# Side-chain chemistry at a minibinder interface with a clostridial glucokinase

A binder for this site on a glucokinase from Clostridia faces a mixed chemical problem. Nonpolar side chains, which are favorably buried, lie among acidic ones, which are costly to remove from water without a polar partner. The starting design is a helical minibinder of 69 residues. All structures and outcomes described here come from computation, not experiment.

Target sequence: MKNKHWIGVDFGGTNIRIGLFNHENKLVCENKFLTEANRGPEYIIANLKQNIQMVKGDHDIGGIGIGMPGPLNPYEGIVLGPVNLPGWDFVPLADRITEYFGIPCYIENDCNVAALAESLEGAGKGYPIVFYITVSTGVGGGLCIHGEILSGASGNAGEIGNIIVSDKPVKHSFLNSGSLEGMASGTSILKLAQKRGLKVNHAHEVFKLARENNETAREIAASAMDSLARGMAAIAHVVEPHIFILGGGVSTAVPNFAAEMKERFEQYIYPVMRGKIQVELSQFNEPGMIGAMYLVKKKVTRLNNKT

Starting binder sequence: MSEVKKKLKKQLDAPELDKKAIEEVVRELLKDNSKSEIWDAGYKLARESKDREKAYKFLKIVLRYVRKQ

The binder's third and fourth helices face a loop-rich surface that includes target I78, L80, F90, V91 and P92, and the acids E42, E76, D89, D95 and E99. Each variant is built on, and compared with, the current lead, initially the starting design. Replaced positions always belong to the binder, and the residues they contact to the target.

## 1. Positions 47 and 56

The first variant combines R to K at position 47 with Y to E at position 56. R47 hydrogen-bonds to the G87 backbone, while Y56 hydrogen-bonds to N73 and lies against I78, L80 and F90. The variant is predicted to bind far less strongly than the starting design, which remains the lead. No reliable pose emerges. A carboxylate beside nonpolar residues is a plausible liability, but the lysine may also contribute.

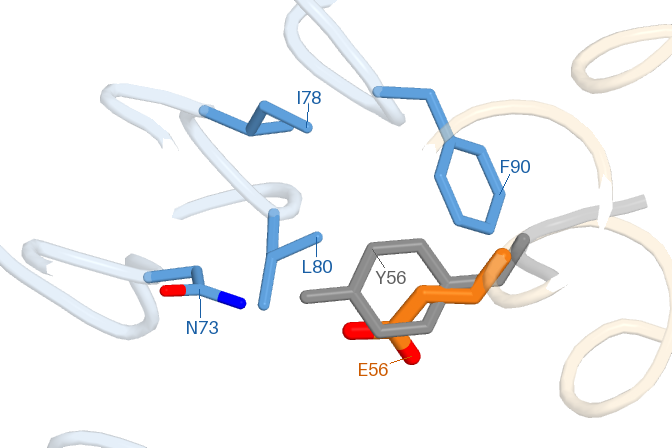
Y to E at position 56 beside target N73, I78, L80 and F90, with the old side chain gray, the new one orange and target residues blue. Dashes in these pictures mark polar contacts in a single prediction; only those that persist from model to model count as bonds in the text.

## 2. Positions 47 and 59

R to Q at position 47 accompanies L to F at position 59, where the leucine touches F90; the arginine contacts G87. Swapping these in is expected to make a stronger binder, and the variant becomes the current lead. Q47 hydrogen-bonds to the backbones of G87 and D89, F59 reaches I78 and P92 as well as F90, and binder D40 gains a salt bridge with target R96. An amide, both donor and acceptor, may suit the exposed loop backbone, although neither replacement is isolated.

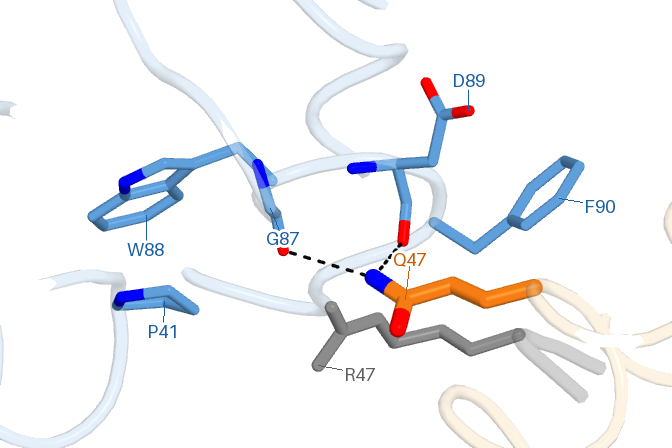
R to Q at position 47, with target G87, W88, D89 and F90.

## 3. Positions 43, 44 and 63

The replacements are Y to H at position 43, K to E at position 44 and L to M at position 63. Y43 hydrogen-bonds to E42 and covers F90, V91 and P92; K44 grazes E42; L63 meets I78, P92 and D95. Much weaker binding is computed, so the lead stands. H43 bonds to the F90 backbone but loses E42 and P92, M63 loses D95, and E44 finds no lasting partner. Reduced packing and added negative charge could both be responsible.

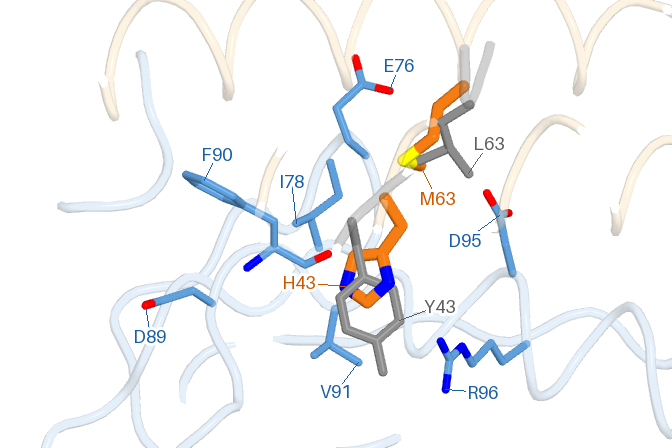
Y to H at position 43 and L to M at position 63, with target I78, F90, V91 and D95.

## 4. Positions 43, 64 and 67

This variant carries Y to F at position 43, R to K at position 64 and R to N at position 67. The tyrosine's hydroxyl bonds to E42, both arginines form salt bridges with E76, and R67 also pairs with D95. The modelled complex appears far less stable, and the lead is kept. The binder cannot be placed with confidence. Losing the hydroxyl and both guanidinium groups probably leaves the target's acids poorly partnered.

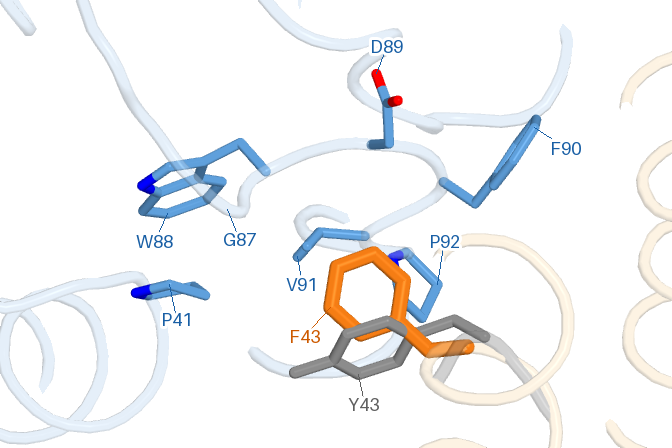
Y to F at position 43, overlaid on the earlier design's pose, near target F90, V91 and P92.

## 5. Positions 35 and 40

K to E at position 35 is paired with D to N at position 40. K35 rests against E99, and D40 forms a salt bridge with R96 while lying near the like-charged E42. Predicted affinity falls steeply, and neither replacement is retained. The pose is too uncertain to interpret, but E35 might repel E99, and a neutral N40 cannot form a salt bridge.

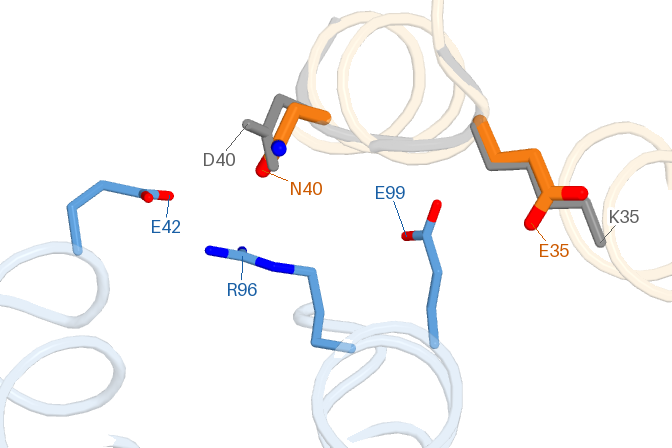
K to E at position 35 and D to N at position 40, overlaid on the earlier design's pose, with target E42, R96 and E99.

## 6. Positions 39 and 64

W to Y at position 39 comes with R to K at position 64. W39 spans P92, D95, R96 and E99, and R64 pairs with E76. The pair is predicted to be strongly detrimental and is dropped. Y39 hydrogen-bonds to D95 but leaves R96 and E99, and binder D40 loses its bridge to R96. Since K64 still pairs with E76, the disturbance around R96 is a tempting explanation, though the lysine is not cleared.

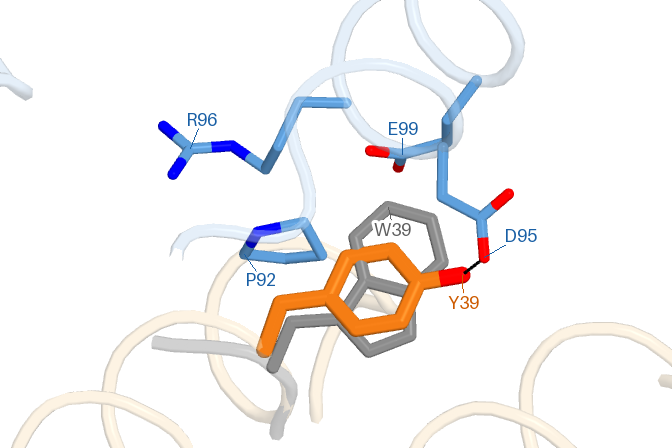
W to Y at position 39, with target P92, D95, R96 and E99.

## 7. Positions 39, 43 and 60

The replacements are W to I at position 39, Y to W at position 43 and K to I at position 60. W39 covers P92, D95, R96 and E99; Y43 contacts E42, F90, V91 and P92; K60 only brushes E76 and I78. The variant is predicted to bind more strongly and becomes the current lead. I39 keeps only P92, whereas W43 adds P41 and a hydrogen bond to the D89 backbone, and I60 settles against E76. The smaller residue at 39 may make room for the indole one turn away, but the credit cannot be divided.

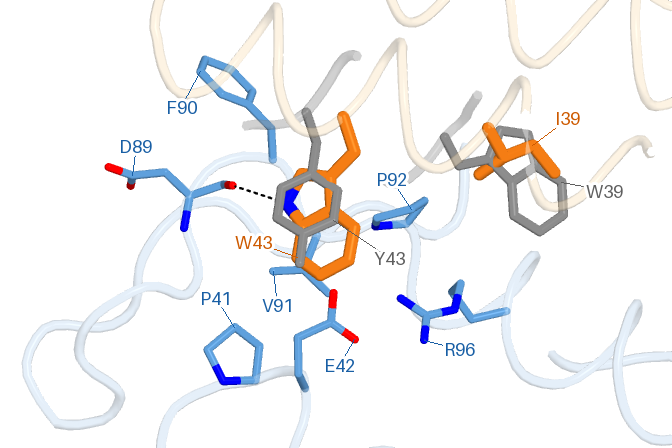
W to I at position 39 and Y to W at position 43, with target P41, E42, D89, F90, V91 and P92.

## 8. Position 59

F to L at position 59 restores the starting residue, replacing a ring that now touches F90 and P92. The swap is expected to yield a stronger binder, and it is carried forward. L59 contacts I78 and F90, while binder W43 gives up F90 and its D89 bond and gains R96. Leucine probably fits better alongside the tryptophan. The phenylalanine's presence in an earlier improvement thus does not show that it helped.

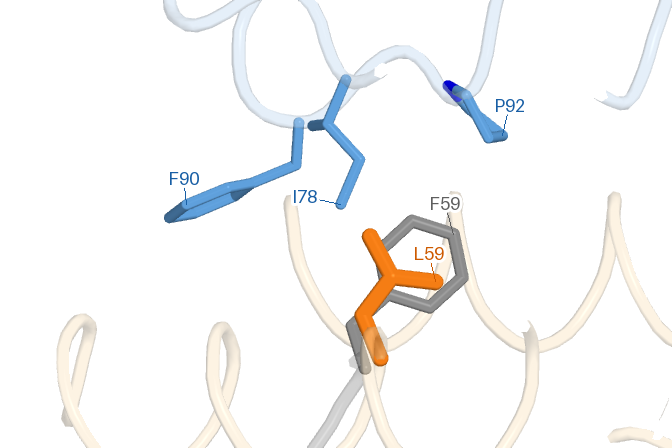
F to L at position 59, with target I78, F90 and P92.

## 9. Position 56

Y to S at position 56 removes the ring that meets I78, L80 and F90 and the hydroxyl that bonds to N73. Computed binding is essentially unaltered, and the lead keeps its tyrosine. S56 scarcely reaches F90, although binder A55 now touches that residue. The tyrosine's contacts seem dispensable here, suggesting that the first variant suffers from the introduced glutamate or lysine more than from the missing ring.

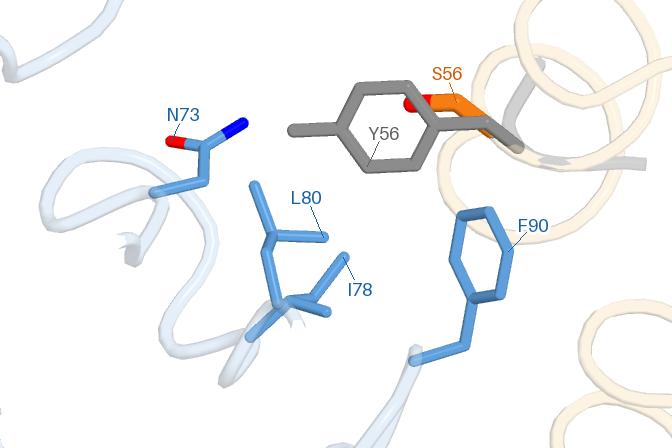
Y to S at position 56, with target N73, I78, L80 and F90.

## 10. Positions 52, 60 and 64

This variant has R to Y at position 52, I to L at position 60 and R to Q at position 64. R52 bridges to D89 and lies on F90; I60 and R64 both touch E76, the arginine through a salt bridge. The modelled complex appears much less stable, so the lead is unchanged. Y52 keeps F90, L60 keeps E76, and Q64 hydrogen-bonds to E76. Both salt bridges are gone, however, which is the likeliest cost.

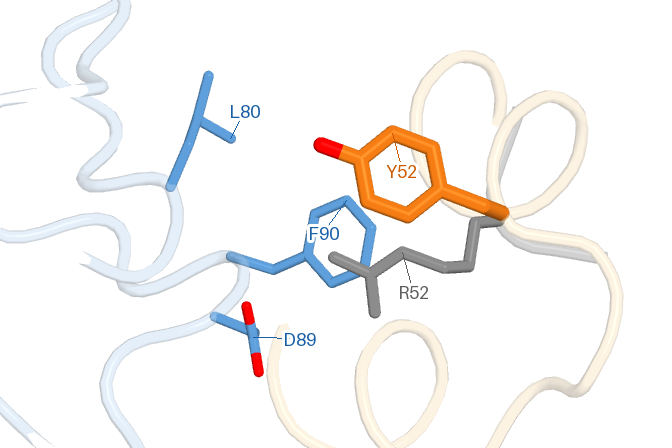
R to Y at position 52, with target L80, D89 and F90.

## 11. Position 64

R to L at position 64 alone replaces an arginine that lies along E76 and pairs with its charge. Predicted affinity drops sharply, and the arginine stays. L64 hardly meets E76, and binder R67 also stops resting against it. This isolated change suggests that E76 needs a long, positive partner here, which a hydrocarbon side chain cannot supply.

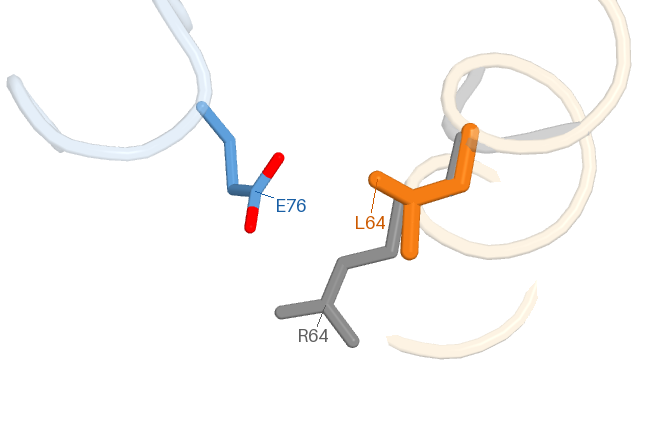
R to L at position 64, beside target E76.

## 12. Positions 44 and 67

K to L at position 44 joins R to M at position 67. K44 now forms a salt bridge with E42, while R67 bridges E76 and D95 and bonds to the E76 backbone. The computed effect is severely detrimental, and the lead holds. No dependable binding mode is found. Both replacements remove positive charge facing target acids, a probable cause that cannot be assigned to either alone.

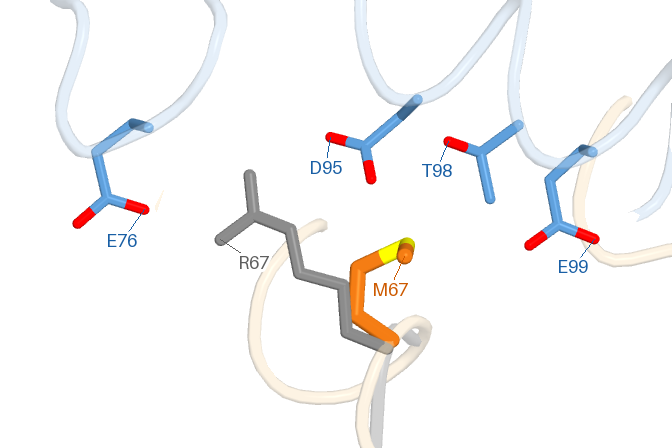
R to M at position 67, overlaid on the earlier design's pose, with target E76, D95, T98 and E99.

## 13. Position 35

K to G at position 35 removes a side chain that leans on E99. The variant is predicted to bind less strongly and is set aside. G35 makes almost no contact with E99, although binder I39 now reaches it. The loss may reflect the missing positive side chain, as with the earlier glutamate, or glycine's tendency to loosen a helix.

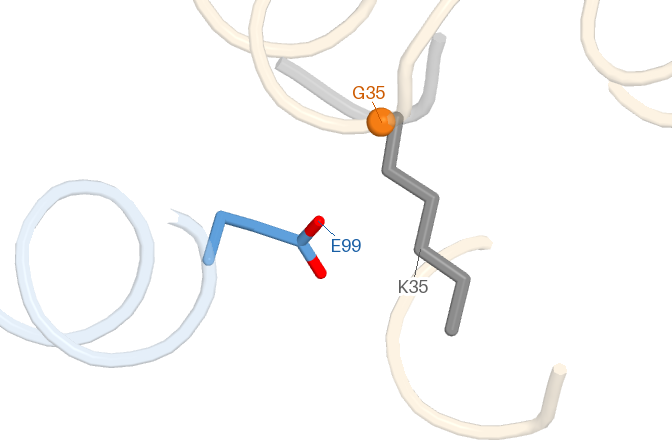
K to G at position 35, beside target E99.

## 14. Positions 40 and 63

D to Q at position 40 is combined with L to F at position 63. D40 pairs with R96, and L63 touches I78, P92 and D95. These swaps are expected to leave a far weaker binder and are not kept. Q40 hydrogen-bonds to E42 instead of pairing with R96, F63 loses D95, and binder L59 loses I78. The broken ion pair or crowding by the ring could each account for the result.

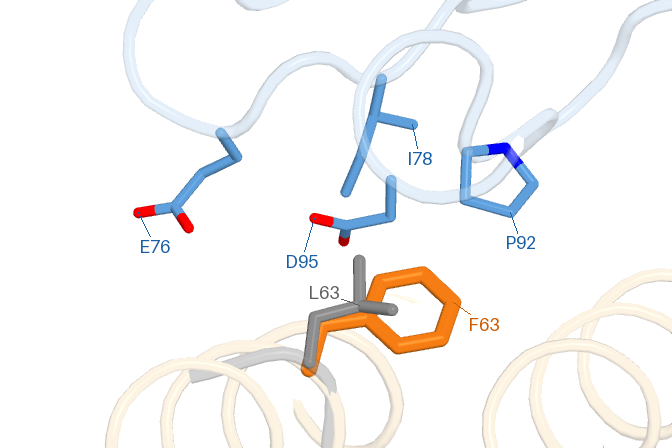
L to F at position 63, with target E76, I78, P92 and D95.

## 15. Position 39

I to Y at position 39 replaces a side chain that, in the current lead, touches P92, D95 and R96. Weaker binding is computed, and the isoleucine remains. Y39 contacts D95 and E99 but neither P92 nor R96, and binder W43 also loses R96. As in variant 6, tyrosine here accompanies lost contact with R96, suggesting a poor fit against this target helix.

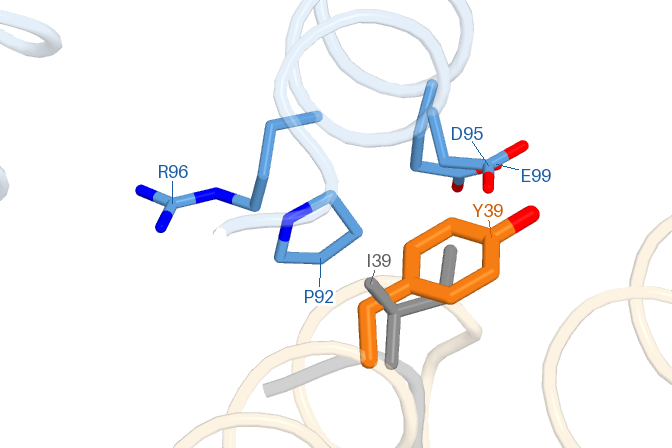
I to Y at position 39, with target P92, D95, R96 and E99.

## What the predictions favor

The best design is variant 8, which has a confidently modelled interface and is predicted to bind far more strongly than the start. It differs by I39, W43, Q47 and I60.

Final binder sequence: MSEVKKKLKKQLDAPELDKKAIEEVVRELLKDNSKSEIIDAGWKLAQESKDREKAYKFLIIVLRYVRKQ

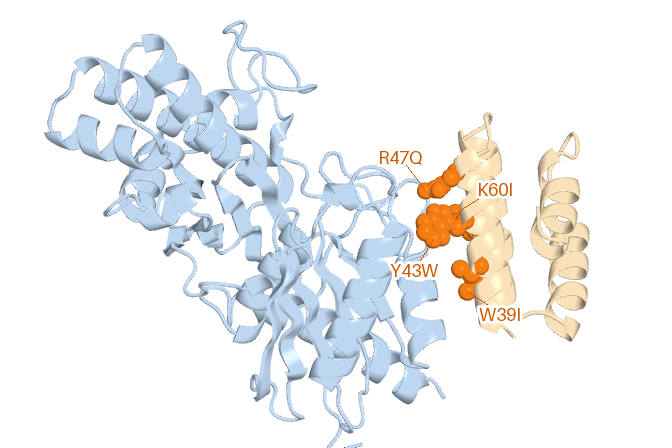
The whole final complex, with the target pale blue, the binder pale orange and side chains that differ from the start as orange spheres.

The predictions favor a nonpolar center ringed by complementary charges. In the center, binder W43 covers target P41, V91 and P92 beside a compact I39, while L59 and L63 meet I78, F90 and P92 between them. Binder Q47 offers an amide to the target's loop backbone, and I60 rests against E76. Single replacements support isoleucine over tyrosine at 39 and leucine over phenylalanine at 59, whereas position 56 tolerates serine.

At the rim, the clearest evidence is for binder R64 against target E76, followed by K35 near E99. Combined replacements also point, less directly, to keeping binder R67 against target E76 and D95, R52 against D89, K44 against E42 and D40 against R96. The changes to avoid are neutralizing these charges, placing new acids near the target's own, and adding aromatic bulk beside the central tryptophan.